# Nanobody design against a UPF0033 domain-containing protein

The target is a UPF0033 domain-containing protein: MTTDTTTIQVHQELDVRGLNCPMPLVKARQAIVKLDVGQVLKVISTDRGSVKDFQGWTKAANNVTLLAQSEAPGPDGKTLYLHYVQRTK

The starting nanobody, numbered sequentially along its chain: EVQLVESGGGVVQPGGSLRLSCAASGFTFSSYPTYWYRQAAGIERELIASILFGNDINYVDSVKGRFTISRDNSENTMYLQMNSLRAEDTGLYYCAALLIEGDYLVVYWGQGTLVTVSS

Predicted complex (target, then binder):
């Protein structure tokens, strides 16, 4: 059985490691308005609080959608919290 | 291997109801954003309903109040309950899921199930 796929590219990566609430969100909001509609921003944070912050922001805003979140091990052993945000308007 | 298989399409009169199913294998539905799309002849696929992170359920205006998206995690199956069907709802209905693969986001599509609303 053949499975159809569509690959979505990340258009910009934003490194906000080491920053704490609210700075990852502030920087993501600044970056997202510079993208074209439909483009995707990948945000790399070390702040565990960013998980709920990004959920709250993208649920309240009408110009973005939170496509995905994940965790990854960072190079220094700290957990990376990854947020994939698409500009919709 | 990721696979999505839709079922439940058929012919129904206006005002009728259908329930579509999307069975998933190779991943767990509850871990990823999932979607229903539809495609009428000669038109590009249209997003109609989604379940995003945090169980954030969204619908396009044309189906609000008539369609309900849901999922059953024990069956790894997503559903679309369609009520008050109209001729405009005729089309091929696809389920989709958005997965993270390395540095890419990948949308997996099912093969579609046909819904025909006619007198």
């Amino acid at each position: 059985m053949t499975t159809d796929t569509t690959t979505i590219q990340v258009h910009q990566e934003l490194d906000v490691r080491g920053l704490n609430c609210p700075m990852p969100l502030v920087k993501a909001r600044q970056a997202i308005v510079k993208l074209d509609v439909g483009q995707v921003l990948k945000v790399i944070s070390t702040d565990r609080g960013s998980v709920k912050d990004f959920q709250g922001w993208t649920k309240a805003a009408n110009n973005v959608t939170l496509l995905a979140q994940s965790e990854a091990p960072g190079p220094d052993g700290k957990t990376l919290y990854l947020h994939y945000v698409q500009r919709t308007k | 291997e990721v696979q999505l298989v839709e079922s439940g399409g058929g012919v129904v009169q206006p005002g009728g109801s259908l329930r579509l199913s999307c069975a998933a294998s190779g991943f767990t539905f509850s871990s990823y954003p999932t979607y229903w799309y539809r495609q009428a002849a000669g038109i590009e696929r249209e997003l109609i309903a989604s379940i995003l992170f945090g169980n954030d359920i969204n619908y396009v205006d044309s189906v609000k109040g008539r369609f309900t998206i849901s999922r059953d995690n024990s069956e790894n199956t997503m559903y679309l309950q369609m009520n008050s069907l109209r001729a405009e709802d005729t089309g091929l209905y696809y389920c989709a899921a958005l997965l993270i693969e390395g540095d890419y986001l990948v949308v997996y599509w099912g093969q579609g199930t046909l819904v025909t609303v006619s007198s």

All structures and effects on binding here are computed by a structure prediction model, so they are presumably sensible estimates but not measurements.

## CDR3 and the target's N-terminal strand

Y104D, in CDR3, leaves predicted binding about unchanged. The tyrosine rests against target T7, whereas the aspartate forms a salt bridge with target R29 in a different pose. The new charge pair brings no net advantage, and the starting design remains the incumbent.

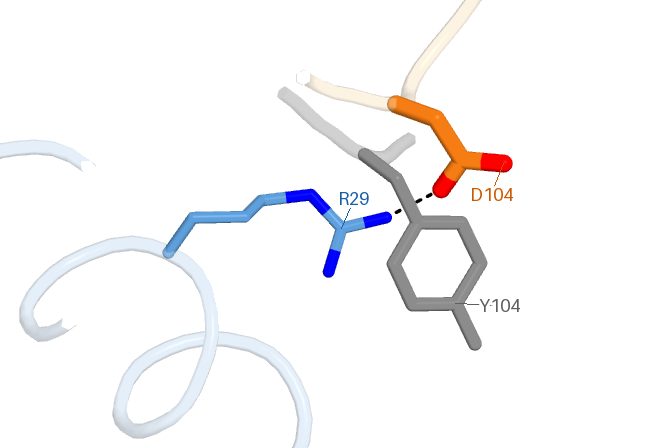
Y104D near target R29, with the old binder laid onto the new pose, the old side chain in gray, the new one in orange and target residues in blue. Each close-up shows one of several predicted models, with close polar atoms joined by dashes; the text follows the consensus of the predictions, so the two can differ.

V106I, further along CDR3, ranks better and is carried forward. Both side chains lie against target T5. Isoleucine keeps valine's β-branched shape, which suits an extended strand, and its extra carbon may cover the threonine more fully.

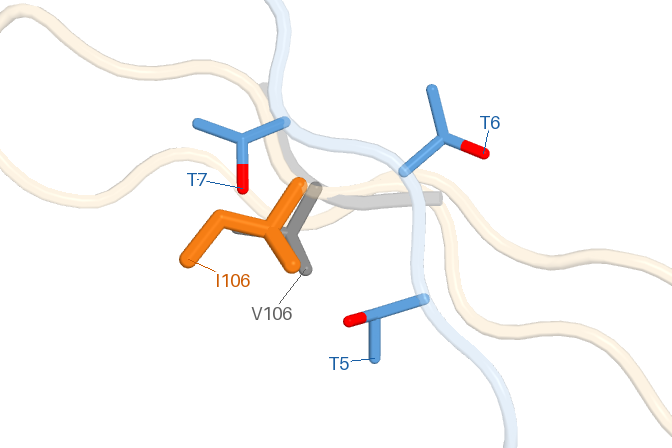
V106I beside target T5, T6 and T7.

The CDR3 pair L105E and Y108Q ranks far worse. In the incumbent, L105 makes a backbone hydrogen bond with target I8 and nestles among target I8, L67 and Y84, while binder Y108 covers target T3 and T5. The model cannot place the variant reliably. A charge in a hydrophobic patch and the loss of an aromatic ring are both plausible causes, which this variant cannot separate.

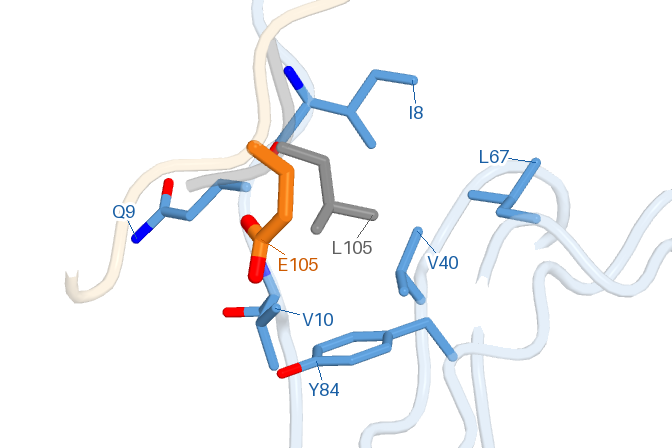
L105E, with the variant laid onto the earlier pose, among target I8, Q9, V10, V40, L67 and Y84.

V107L is predicted to diminish binding. This CDR3 position keeps its backbone hydrogen bond with target T6, and leucine even adds packing against that residue. The contacts do not explain the loss, though leucine may fit the paired strands less comfortably than valine.

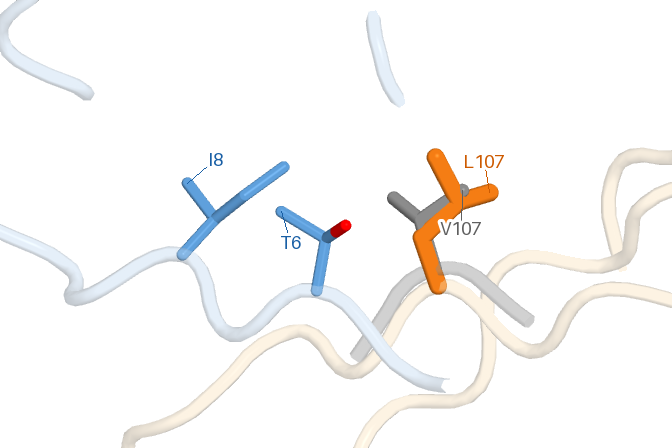
V107L beside target T6 and I8.

With I100L and V107Q together in CDR3, predicted binding is improved. Binder I100 touches target Y84, and the leucine also reaches target A68, while binder Q107 preserves the backbone bond to target T6. Elsewhere, binder F53 trades a backbone hydrogen bond to target Q55 for packing against Q55, L66 and L67. Binder P33 loses its contact with target A68, and binder Y35 its hydrogen bond to the backbone of target L67. The interface seems to settle differently, and neither edit can be credited alone. Both enter the incumbent.

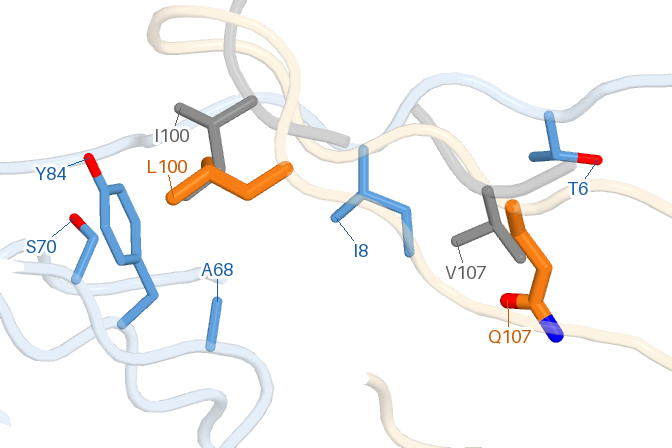
V107Q and I100L with target T6, I8, A68, S70 and Y84.

Combining F29V in CDR1 with Q107L greatly reduces predicted binding. Binder position 29 has no steady target contact before or after, and position 107 keeps its backbone bond to target T6. Binder D103, however, loses its packing against target K42 and its hydrogen bond to target Y84, while also moving away from the like charge of target E13. Leucine at 107 again accompanies a loss, but the smaller residue at 29 could also contribute by changing how the binder's loops are supported.

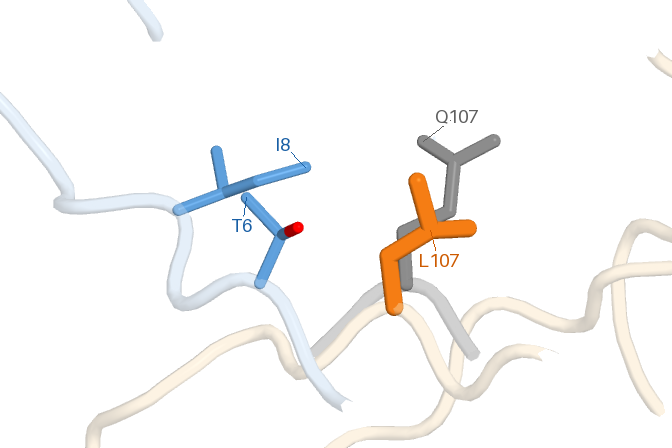
Q107L next to target T6 and I8.

Y108S alone makes the design far less likely to bind, by the model. The tyrosine lies across target T3 and T5, where the N-terminal loop runs into the strand, and with serine no dependable pose emerges. Serine retains a hydroxyl but has little surface to offer, which suggests that the broad ring helps hold this end of the target.

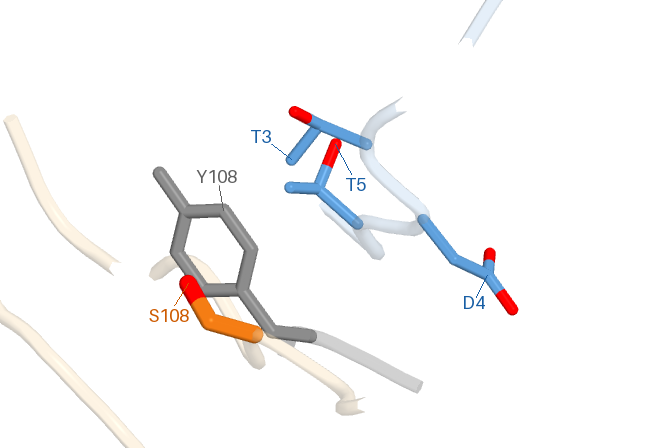
Y108S with target T3, D4 and T5.

For I106S, the predicted effect is strongly negative. Isoleucine sits against target T5, whereas serine only grazes target T6 and T7. New contacts from binder Y104 to target T7 and from binder Q111 to target M1 do not compensate. Although threonine is polar, target T5 appears to favor a nonpolar partner, perhaps through its methyl group.

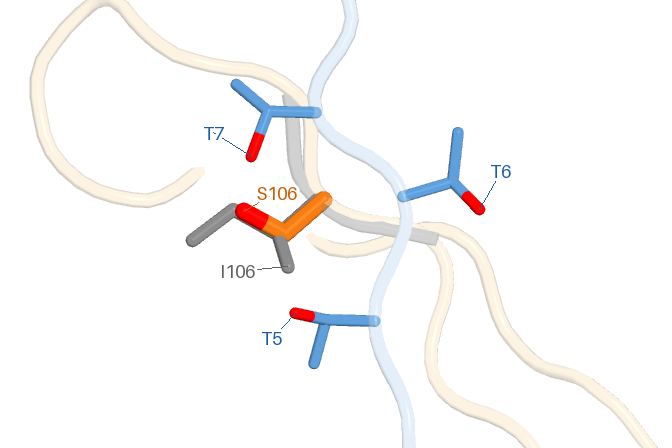
I106S alongside target T5, T6 and T7.

## CDR2 and the target's helix and sheet edge

The CDR2 edits L52N and N55D rank about level with the incumbent and are not kept. Binder L52 only brushes target T65, while the asparagine forms a hydrogen bond to the backbone of target L66. Binder position 55 has no lasting contact in either form. Binder D103 also loses its packing against target K42 and its proximity to target E13. The new hydrogen bond may simply repay the cost of taking polar groups out of water.

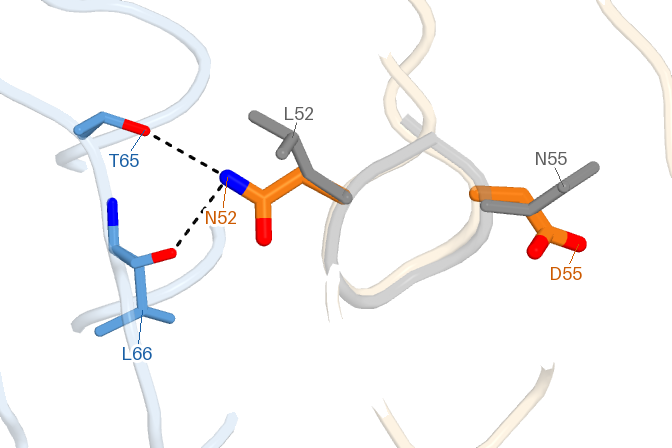
L52N and N55D with target T65 and L66.

F53Y, also in CDR2, has an essentially neutral predicted effect. Phenylalanine spans target Q55 on the helix and L66, L67 and A68 on the neighboring strand. Tyrosine gives up the contact with target L67 and gains a hydrogen bond to the backbone of target Q69. Either aromatic ring seems to serve, and the incumbent keeps F53.

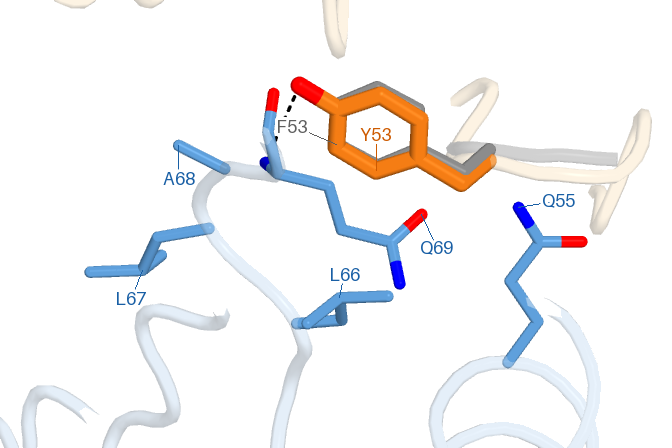
F53Y among target Q55, L66, L67, A68 and Q69.

D56Q in CDR2 with D103G in CDR3 leaves predicted binding much the same. Glutamine leans on target K59 as the aspartate does, so a negative charge seems dispensable there. Binder D103 has packing and a salt bridge with target K42 and a hydrogen bond to target Y84, but it also sits near the negative target E13. Glycine gives up all of this and just skims target Y84, so attraction and repulsion disappear together. Binder L52 and L98 gain contacts with target T65 and I8, respectively, while binder F53 and L105 lose those with target Q55 and L67. These changes may offset one another, and the incumbent stands.

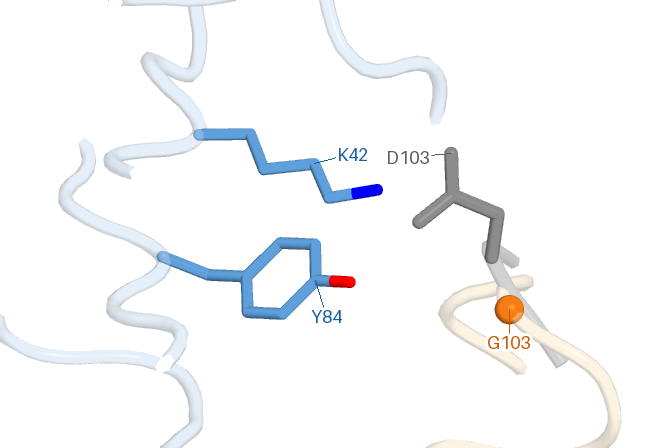
D103G near target K42 and Y84.

## CDR3 from the sheet face to the N-terminal strand

L105I ranks worse. Isoleucine keeps the backbone bond with target I8 and touches the same target residues, I8, L67 and Y84, so the contacts offer no explanation. Shape may matter here as well as hydrophobicity, since isoleucine branches closer to the backbone than leucine.

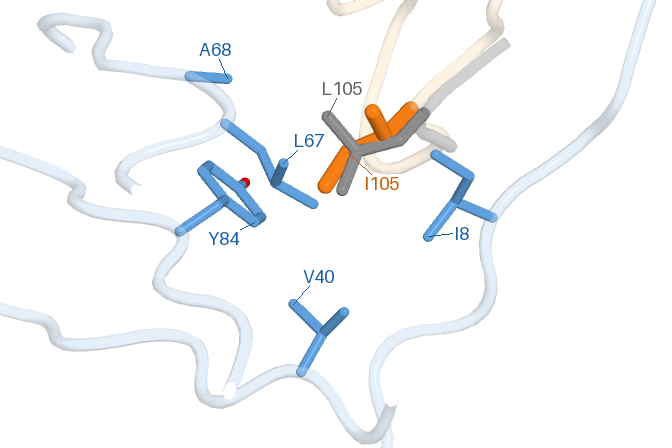
L105I among target I8, V40, L67, A68 and Y84.

L100H with D103E is predicted to diminish binding sharply. In the incumbent, L100 lies against target A68 and Y84, and binder D103 engages target K42 and Y84. The variant yields no trustworthy pose. Histidine brings a polar ring to a largely nonpolar spot, and glutamate carries the charge further out, so either could be responsible.

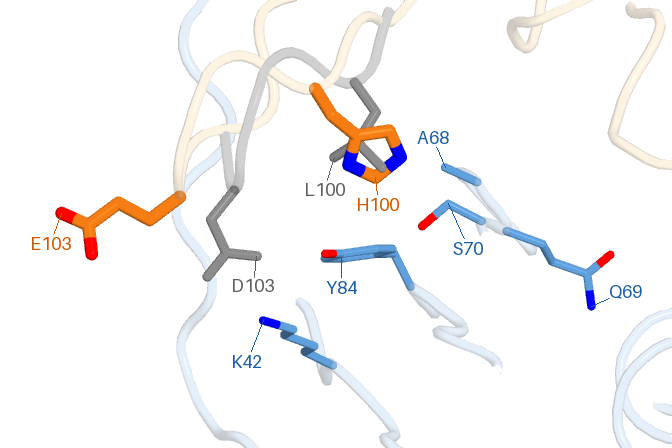
L100H and D103E with target K42, A68, Q69, S70 and Y84.

When D56Q is paired with Q107L, predicted binding is reduced. The edited positions retain their contact with target K59 and backbone bond to target T6, respectively. Packing is lost elsewhere, between binder F53 and target Q55, binder D103 and target K42, and binder L105 and target L67. Leucine is the likelier cause, since every variant carrying it at 107 ranks below its incumbent, although a contribution from D56Q cannot be excluded.

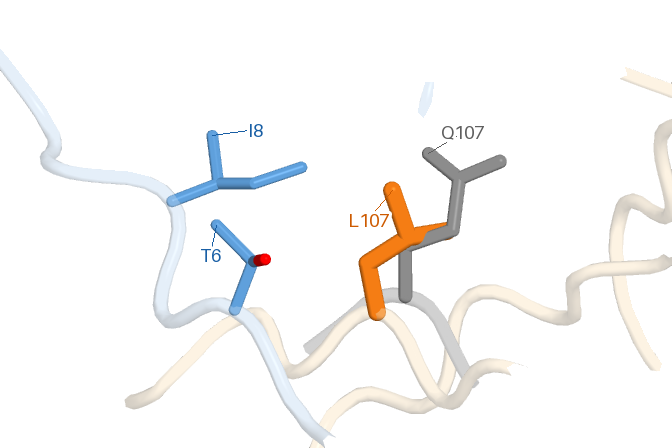
Q107L with target T6 and I8.

F29I together with D103G is predicted to boost binding, and the variant becomes the incumbent. Binder position 29 still makes no steady target contact. Glycine again only brushes target Y84, giving up the aspartate's bonds to target K42 and Y84 along with its closeness to target E13. The contacts do not clearly account for the gain. Because D103G brings no improvement alongside D56Q, an indirect effect of I29 on the binder's loops is possible, but neither edit is tested alone.

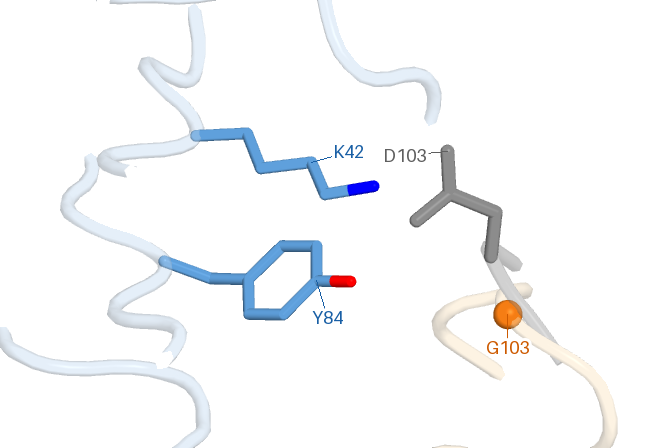
D103G beside target K42 and Y84.

I106T makes binding less likely, by the model, and is not adopted. Threonine is β-branched like isoleucine and still meets target T5, but it is smaller and more polar. Taken with the valine and serine results, this suggests that the position rewards nonpolar bulk.

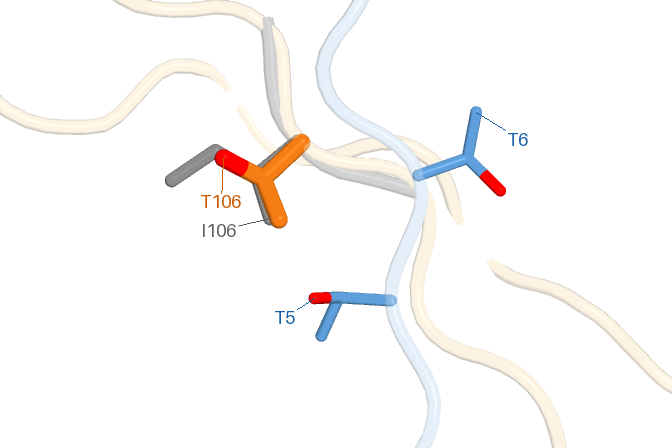
I106T next to target T5 and T6.

## The whole interface

The best design overall carries F29I, I100L, D103G, V106I and V107Q: EVQLVESGGGVVQPGGSLRLSCAASGFTISSYPTYWYRQAAGIERELIASILFGNDINYVDSVKGRFTISRDNSENTMYLQMNSLRAEDTGLYYCAALLLEGGYLIQYWGQGTLVTVSS

It ranks far better than the starting design, and the model has moderate confidence in its interface.

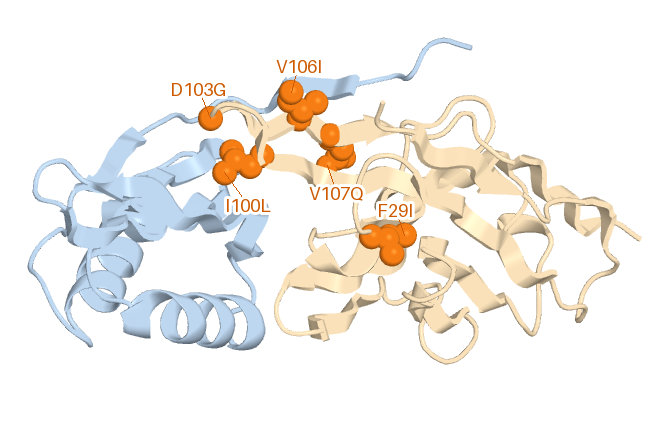
The whole final complex, with the target in pale blue, the binder in pale orange and side chains that differ from the start as orange spheres.

The predictions favor a binder that pairs with the target's N-terminal segment, through backbone hydrogen bonds from binder L105, Q107 and W109 to target I8, T6 and D4, respectively. Along this stretch they prefer leucine at 105 against target I8 and Y84, isoleucine at 106 against target T5, and tyrosine at 108 over target T3 and T5. On the sheet, binder L98 covers target I8 and L67, and binder L100 covers target A68 and Y84. An aromatic ring at binder position 53 bridges the target's helix and strand. Binder Q107, I29 and G103 belong to the favored combination, though, like L100, each arrives with another edit.

The predictions argue against small or polar replacements at binder position 106, serine at 108, isoleucine at 105 and leucine at 107. Paired edits also cast doubt on glutamate at 105 and histidine at 100. Variants that add a salt bridge or a side-chain hydrogen bond bring no clear predicted gain, so the model mainly favors intact backbone pairing flanked by well-fitted nonpolar and aromatic side chains.